The target is a cyclophilin-like fold protein from Actinomycetes.

Target sequence: MVDVTLEEDNPTTRDLLTRLPTTLRLEEFAGREKIGYPSPGLIVEGSPGSDPEDGDLIYFTPWGNIGFYYDASGIDYSEKTIHLGSYDATPDQLAAFDDTDVTIEVVP

Starting antibody Fv, numbered sequentially along each chain: VH: EVTLKESGPALVKPTQTLTLTCTFSGFSKLPTGELDGWIRQPPGKALEWLANIGFDDDKYYNPSLKNRLTISKDTSKNQVVLTMTNMDPVDTATYYCARFVKSGVSVWGQGTMVTVSS VL: DIQMTQSPSSLSASVGDRVTITCLASEDILGALAWYQQKPGKAPKLLIYAATQLESGVPSRFSGSGSGTDYTLTISSLQPEDFATYYCQQNFDLLFTFGGGTKVEIK

The predicted pose of the binder on its target:
């Protein structure tokens, strides 16, 4: 179990919240992030871009993926990288989710 | 398994506009991390990426050809269409439609040879 | 936009030789690099993605390395079926630029 905080109030985070609980298949990408593809894609109109940092939860619009960044070094600001929030997990905890279905849900 | 099939003219005259259509078949609607686009290869020469449509519907074009290319999609027909204006004999090539994932090109069409000659 | 410079443009080697092919990006692509093998008359085949990760079914004699702007494909012991042209491709900026290719000929 990994704690996720949606720190932003934008059209994308509002859309994500309306879908919870939801299930994503997570996979490793490039030694930088775990990614999953919500279906259908999240609403992006009106949501600002960001410069991702380690521990960020983002939505990358060109591919339609949610990302859990653990190594954002060298990744610059992009209007196509929408910040959703942050998560509290070690790389080992994230690695346990590789090629698995995970459920994102609101907890009391 | 998804297959991609290119269709369009095999011969185009200089200055004309080329229109190519890529049609998909098969069960590949999941996961959503797949994009479609076009790549060409002149005989005996290197691969050259032309265009993609992003998941966000933004269009991405090879900068050296941007003013000549238009890509569009029709999801109701499972088609992606490329147009290329002002064709020239140097544009003679095999044109591939292709399916992209983040790791690279996952599926290639058979390719269609387009010859530009008077 | 990002330019990819691949070298050498061609090489000849004997079966069993170690072969290296390099690809230089005009700017840091953060490991967003793929390698493809193309045999005559065929569409390219993905070998390596994310600079170092071997695609399923690709023999372990193929490996990728590098970071930043400098990337290398290595064939540790060249086999007769490795006669082909090899391409690098960056996908960092969503413009999917290919390198110029390296033709590998076996003596």
């Amino acid at each position: 179990m990994v704690d996720v905080t949606l720190e932003e109030d934008n059209p994308t985070t509002r859309d994500l919240l309306t879908r919870l609980p939801t299930t994503l298949r997570l996979e490793e990408f490039a030694g930088r992030e775990k990614i999953g593809y919500p279906s259908p894609g999240l609403i992006v109109e009106g949501s600002p871009g960001s410069d991702p940092e380690d521990g960020d939860l983002i939505y990358f619009t060109p591919w339609g993926n949610i990302g859990f960044y653990y190594d954002a070094s060298g990744i610059d600001y992009s209007e196509k990288t929408i910040h959703l929030g942050s998560y509290d997990a070690t790389p080992d905890q994230l690695a346990a989710f590789d090629d698995t279905d995970v459920t994102i849900e609101v907890v009391p | 398994e998804v297959t991609l099939k290119e269709s369009g003219p095999a011969l185009v005259k200089p200055t004309q506009t080329l229109t190519l259509t890529c049609t998909f078949s098969g069960f590949s609607k999941l996961p959503t991390g797949e994009l479609d686009g076009w790549i060409r290869q002149p005989p005996g020469k290197a691969l050259e990426w032309l265009a993609n449509i992003g998941f966000d519907d933004d269009k991405y074009y090879n900068p050296s050809l941007k003013n000549r290319l238009t890509i569009s999609k029709d999801t109701s027909k499972n088609q992606v269409v490329l147009t290329m204006t002002n064709m020239d004999p140097v544009d003679t090539a095999t044109y591939y439609c292709a399916r992209f994932v983040k790791s690279g090109v996952s599926v290639w069409g058979q390719g269609t040879m387009v010859t530009v000659s008077s | 936009d990002i330019q990819m410079t691949q070298s050498p443009s061609s090489l000849s080697a004997s079966v069993g030789d170690r072969v290296t092919i390099t690809c230089l990006a005009s700017e840091d692509i953060l490991g967003a690099l793929a390698w493809y093998q193309q045999k005559p008359g065929k569409a390219p085949k993905l070998l390596i993605y994310a600079a170092t990760q071997l695609e399923s079914g690709v023999p372990s004699r193929f490996s990728g390395s590098g970071s930043g702007t400098d990337y290398t494909l290595t064939i540790s012991s060249l086999q007769p079926e490795d006669f082909a042209t090899y391409y690098c491709q960056q996908n960092f900026d969503l413009l999917f630029t290919f390198g110029g290719g390296t033709k590998v000929e076996i003596k």

All structures and outcomes here are computed, with the effect of each edit inferred from a predicted interface rather than measured.

## Round 1

Heavy-chain Asp56→Lys reverses a charge in CDR-H2. The aspartate hydrogen-bonds to target Thr61 and forms a salt bridge with target Lys80. The variant ranks far worse, so the start remains the working design. No reliable pose emerges, but repulsion between the two lysines is a plausible cause.

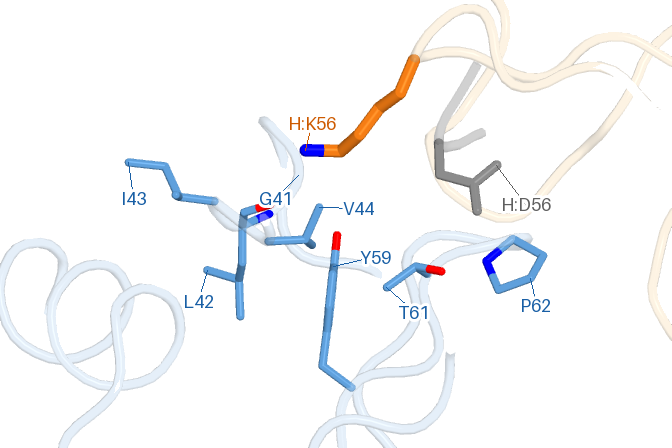
Heavy-chain Asp56→Lys overlaid on the earlier pose, with the old side chain gray, the new one orange and target residues, including Thr61 and Pro62, blue. Only one of the repeated predictions is pictured each time, with dashes for its possible hydrogen bonds; only those that persist from model to model count as bonds in the text.

## Round 2

Light-chain Gly31→Lys/Asn91→Val changes two residues with no consistent target contact. The pair is predicted to bind better and enters the working design. Lys31 only grazes target Ala30, and Val91 still has no steady partner, so the contacts do not explain the gain, and neither edit can be credited alone.

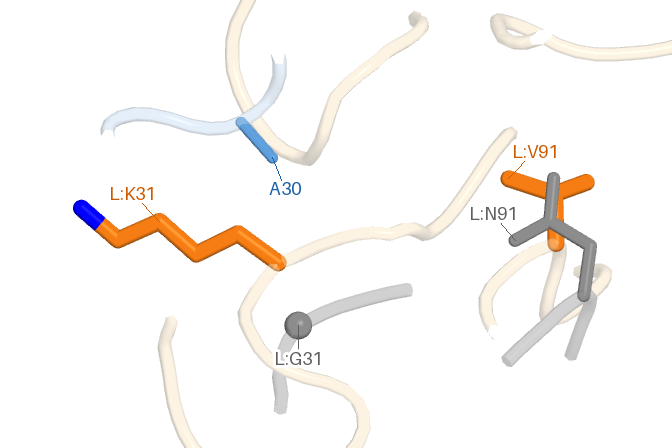
Light-chain Gly31→Lys/Asn91→Val, with target Ala30.

## Round 3

Heavy-chain Thr32→Pro replaces a CDR-H1 residue lying against target Tyr37 and Ser39. The predicted gain is large, and the edit is kept.

Proline retains only the Ser39 contact, and the pose shifts. Heavy-chain Asp56 now hydrogen-bonds to target Ser39, while heavy-chain Phe55 lets go of target Gly41, Pro62 and Trp63. Light-chain Leu30 reaches target Asp76, which also ends up near the like charge of light-chain Asp28. Proline restricts the backbone, so it may hold the loop in a shape that suits this new seating.

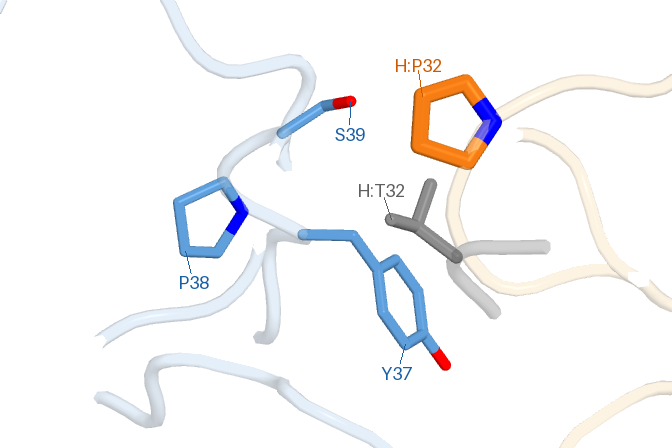
Heavy-chain Thr32→Pro, with target Tyr37, Pro38 and Ser39.

## Round 4

Heavy-chain Asp56→Glu lengthens the acid bonded to target Ser39. It ranks about the same and is not adopted. Glutamate keeps that bond, touches target Pro40 and hydrogen-bonds to the backbone of target Gly41. Either acid seems to serve, with no benefit from extra reach.

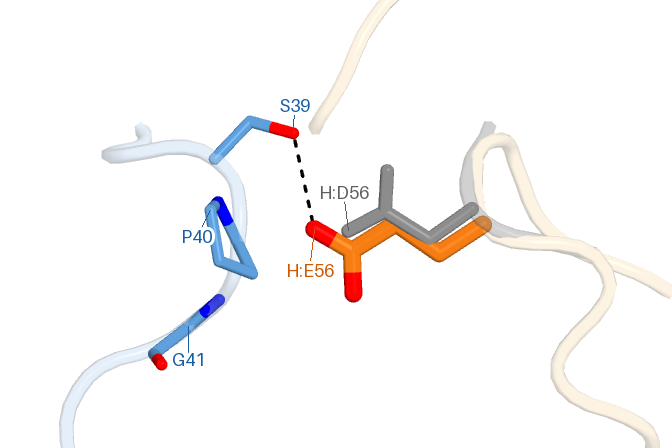
Heavy-chain Asp56→Glu, with target Ser39, Pro40 and Gly41.

## Round 5

Light-chain Ala32→Leu enlarges a CDR-L1 residue that has no lasting target contact. The variant is expected to be a stronger binder and becomes the working design.

Leucine rests against target Phe29 and Phe60, probably covering aromatic surface that alanine is too short to reach. Heavy-chain Lys102 also gains contact with target Phe60 and a salt bridge to target Glu33, and light-chain Leu30 picks up target Ile75.

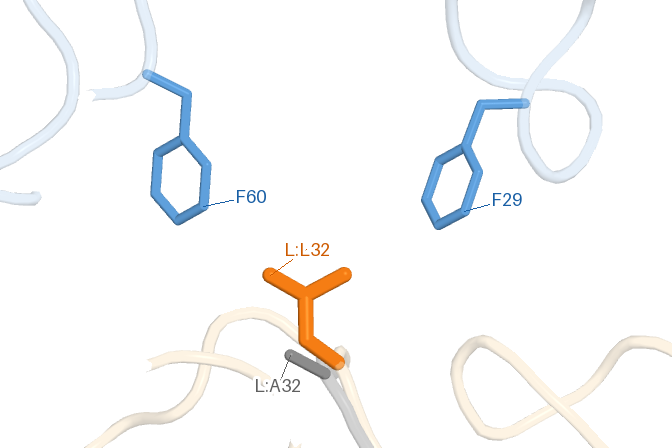
Light-chain Ala32→Leu, with target Phe29 and Phe60.

## Round 6

Heavy-chain Val101→Pro alters a CDR-H3 residue that just brushes target Trp63. Predicted binding is essentially unchanged, and valine stays. Proline is equally peripheral. Heavy-chain Leu35 loses target Trp63 and heavy-chain Lys102 loses its salt bridge, suggesting that neither contact is essential.

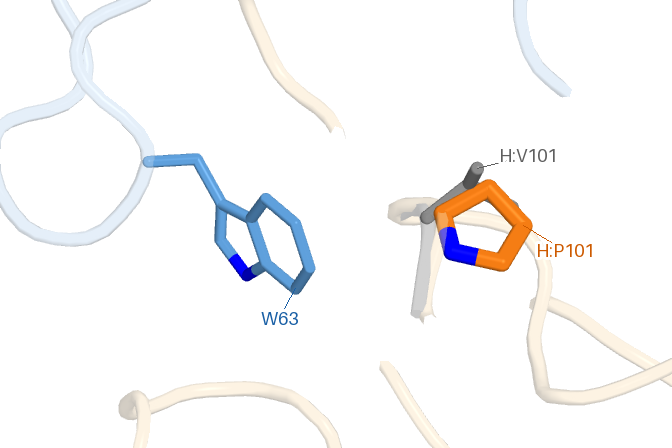
Heavy-chain Val101→Pro, with target Trp63.

## Round 7

Light-chain Asp28→Asn/Lys31→Asn neutralizes two charges. Asp28 sits near target Asp76, while Lys31 lies against target Arg32, Gly74 and Ile75. The ranking hardly moves, and the pair is set aside.

Asn28 hydrogen-bonds to target Asp76, but Asn31 keeps only Ile75, and light-chain Ala50 loses its backbone bond to target Arg32. Relief of like-charge repulsion may be offset by the lost contacts.

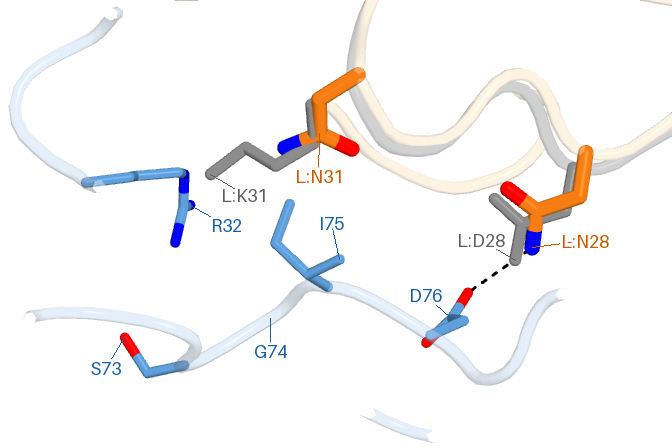
Light-chain Asp28→Asn/Lys31→Asn, with target Arg32, Ile75 and Asp76.

## Round 8

Heavy-chain Gly54→Ser adds a side chain at a CDR-H2 position with no regular target partner. There is no clear predicted gain or loss, so glycine remains. Serine does not engage the target either, which probably explains the indifference.

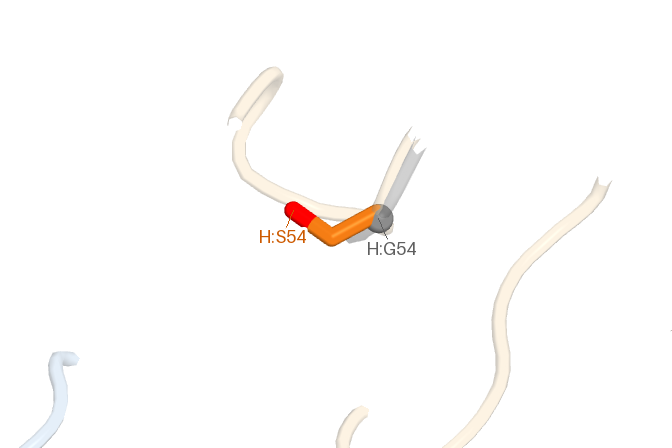
Heavy-chain Gly54→Ser, with no target residue near enough to draw.

## Round 9

Heavy-chain Gly33→Phe comes with light-chain Ala50→Asp. The glycine skims target Tyr37 and Trp63; the alanine contacts target Phe29 and bonds through its backbone to target Arg32. The result is a large predicted loss, and both edits are dropped.

The new contacts look attractive and do not explain it: Phe33 lies against target Tyr37 and Trp63, and Asp50 touches target Phe29 and Ala30 and forms a salt bridge with target Arg32. Replacing glycine could strain the loop, or partly burying an acid could be costly, but the two effects cannot be separated.

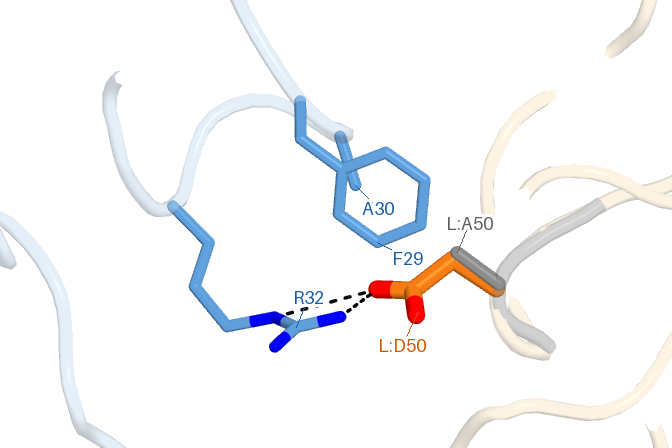
Light-chain Ala50→Asp, with target Phe29, Ala30 and Arg32.

## Round 10

Heavy-chain Phe55→Leu is paired with light-chain Lys31→Trp. Phe55 grazes target Ser39, and Lys31 contacts target Arg32, Gly74 and Ile75. This variant is predicted to bind worse and is not kept.

Leu55 remains marginal, while Trp31 spreads over target Phe29, Ala30, Arg32 and Ile75. Light-chain Leu30 loses target Ile75 and Ser78, and heavy-chain Leu35 loses target Trp63. The bulky indole may displace its neighbor, though the heavy-chain edit could also contribute.

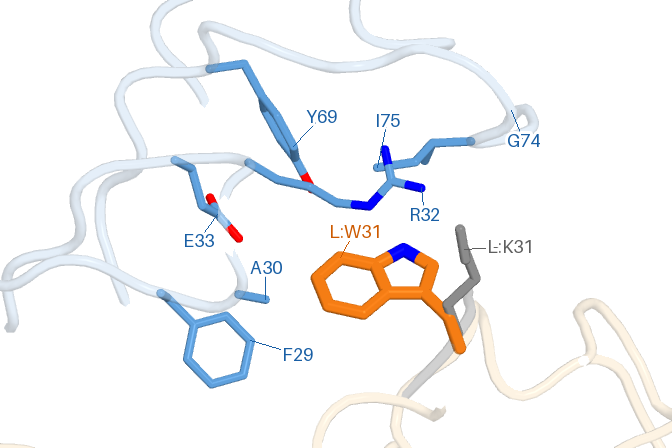
Light-chain Lys31→Trp, with target Phe29, Ala30, Arg32 and Ile75.

## Round 11

Light-chain Leu30→Tyr/Val91→Leu enlarges two side chains. Leu30 sits against target Ile75, Asp76 and Ser78, and the Val91 backbone now hydrogen-bonds to target Trp63. The pair ranks lower, leaving the working design as it is.

Tyr30 trades target Ile75 for Tyr77, bonding to its backbone, while Leu91 keeps its bond and adds packing against target Trp63. These contacts offer no obvious cause, and this round alone cannot assign the loss.

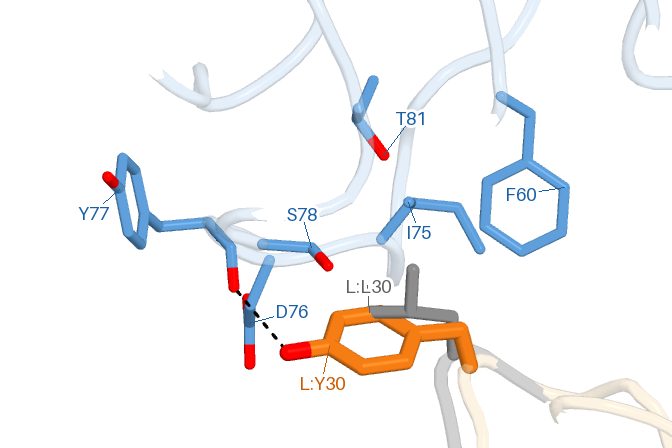
Light-chain Leu30→Tyr, with target Ile75, Asp76, Tyr77 and Ser78.

## Round 12

Heavy-chain Phe100→Tyr/Val101→Ala changes one residue with no stable target contact and one that brushes target Trp63. The variant ranks about level and is not carried forward. Tyr100 still finds no partner and Ala101 stays marginal, so both positions probably contribute little directly.

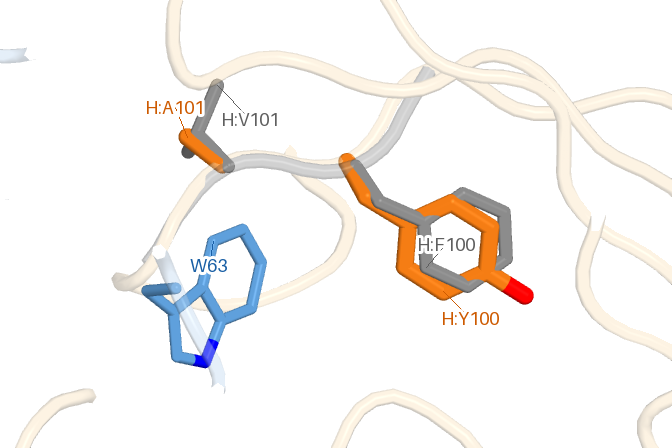
Heavy-chain Phe100→Tyr/Val101→Ala, with target Trp63.

## Round 13

Light-chain Leu30→Val shortens the side chain resting on target Ile75, Asp76 and Ser78. Expected binding is similar, and leucine stays. Valine only skims this loop, but light-chain Asp28 and Tyr49 gain contact with target Asp76 and Ala30, respectively, perhaps compensating.

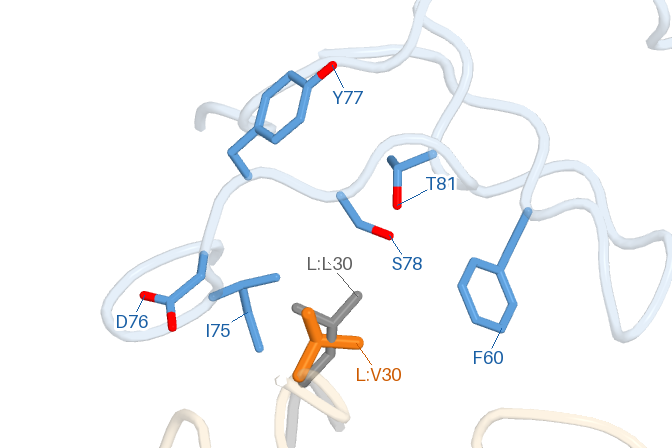
Light-chain Leu30→Val, with target Ile75, Asp76, Tyr77 and Ser78.

## Round 14

Heavy-chain Asp56→Glu returns, now with light-chain Leu32 present and the aspartate still bonded to target Ser39. Again the rank holds, and the edit is left out. Glutamate preserves the bond and touches target Pro40, supporting the idea that the two acids are interchangeable here.

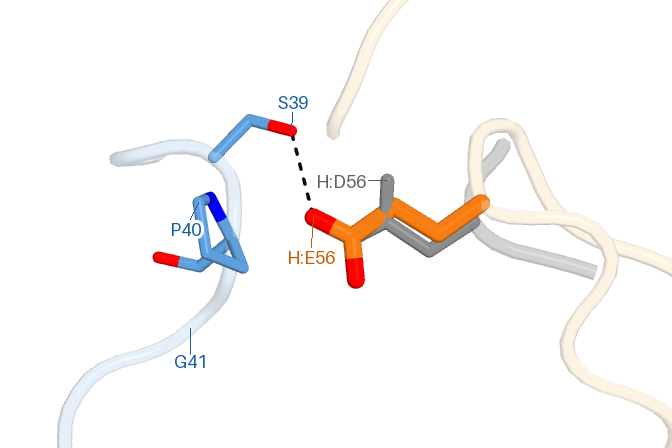
Heavy-chain Asp56→Glu, with target Ser39, Pro40 and Gly41.

## Round 15

Heavy-chain Val101→Ile accompanies light-chain Lys31→Leu. The valine grazes target Trp63, and the lysine lies along target Arg32, Gly74 and Ile75. The prediction is much the same, so neither is retained. Ile101 and Leu31 touch those respective partners only lightly. As in round 7, removing the charge beside target Arg32 may be balanced by looser packing.

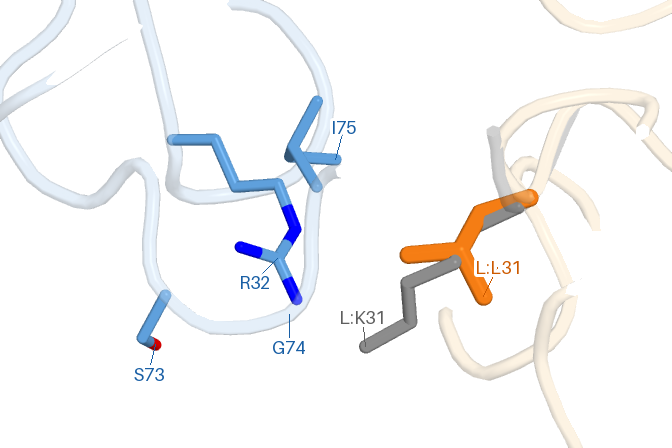
Light-chain Lys31→Leu, with target Arg32, Gly74 and Ile75.

## Round 16

Heavy-chain Lys102→Leu replaces a well-connected residue that contacts target Phe29, Phe60 and Trp63, pairs with target Glu33 and hydrogen-bonds to target Asn65. The variant ranks about equally, and lysine remains.

Leucine keeps target Phe29 and Trp63 but makes neither polar interaction. Nonpolar packing may be what counts here, with the lysine's polar bonds roughly repaying the cost of taking its charge out of water.

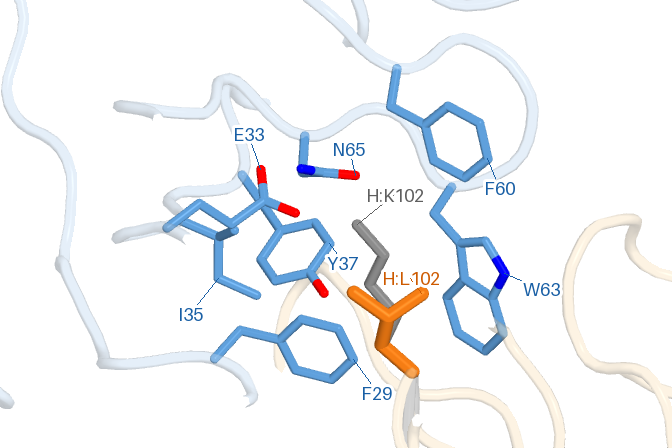
Heavy-chain Lys102→Leu, with target Phe29, Glu33, Phe60, Trp63 and Asn65.

## Round 17

Light-chain Leu30→Ile moves the branch point of the side chain touching target Ile75, Asp76 and Ser78. The predicted effect is neutral, and the edit is not taken up. Isoleucine exchanges target Ile75 for Phe60, suggesting that this site accepts several aliphatic shapes.

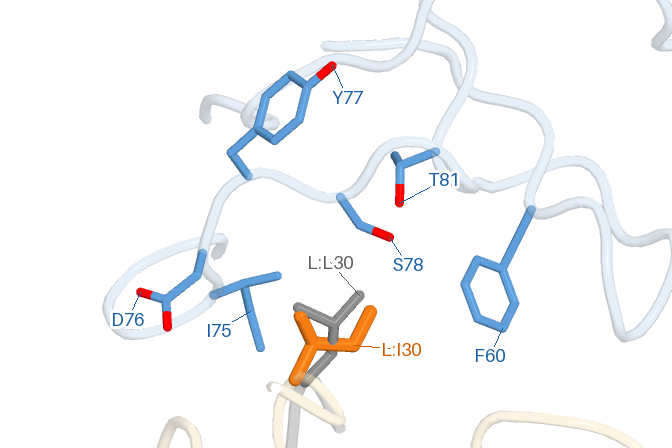
Light-chain Leu30→Ile, with target Phe60, Ile75, Asp76 and Ser78.

## Round 18

Light-chain Val91→Leu, on its own, changes the residue whose backbone bonds to target Trp63. It ranks about the same, so valine stays. Leucine keeps that bond and adds side-chain contact without evident benefit. This points to light-chain Tyr30, alone or in combination, as the likely source of the loss in round 11, perhaps through its bulk.

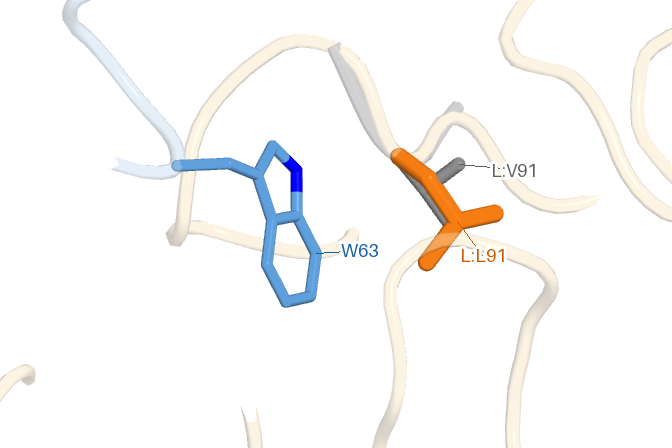
Light-chain Val91→Leu, with target Trp63.

## The resulting design

The best design overall is the working design from round 5, with heavy-chain Thr32→Pro and light-chain Gly31→Lys/Ala32→Leu/Asn91→Val. It ranks far higher than the start, and its interface is confidently predicted.

Final sequence: VH: EVTLKESGPALVKPTQTLTLTCTFSGFSKLPPGELDGWIRQPPGKALEWLANIGFDDDKYYNPSLKNRLTISKDTSKNQVVLTMTNMDPVDTATYYCARFVKSGVSVWGQGTMVTVSS VL: DIQMTQSPSSLSASVGDRVTITCLASEDILKLLAWYQQKPGKAPKLLIYAATQLESGVPSRFSGSGSGTDYTLTISSLQPEDFATYYCQQVFDLLFTFGGGTKVEIK

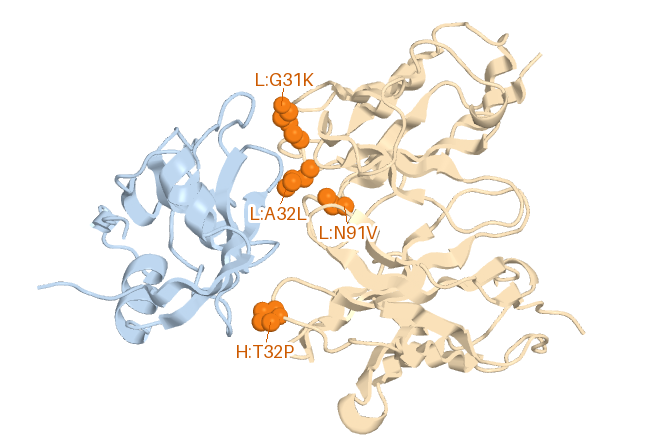
The whole final complex, with the target pale blue, the binder pale orange and side chains that differ from the start as orange spheres.

## What the predictions favor

The predictions favor nonpolar cover for target Phe29, Phe60 and Trp63. Leucine at light-chain 32 reaches both phenylalanines, and either lysine or leucine serves at heavy-chain 102. Light-chain Phe92, Leu94 and Phe96 also line this patch, though they are untested. The largest predicted gain comes from proline at heavy-chain 32, beside target Ser39.

Heavy-chain 56 accepts either acid, and light-chain 30 accepts leucine, isoleucine or valine. Heavy-chain 101 is permissive, and variants that remove the like charges at light-chain 28 and 31 bring no net predicted gain.

The predictions disfavor lysine at heavy-chain 56, at least in the starting pose. With less certainty, because the edits come in pairs, they also disfavor aromatics at light-chain 30 and 31 or heavy-chain 33, aspartate at light-chain 50 and leucine at heavy-chain 55. Several of these add contacts yet rank lower, so more contact alone is a poor guide to what this target prefers.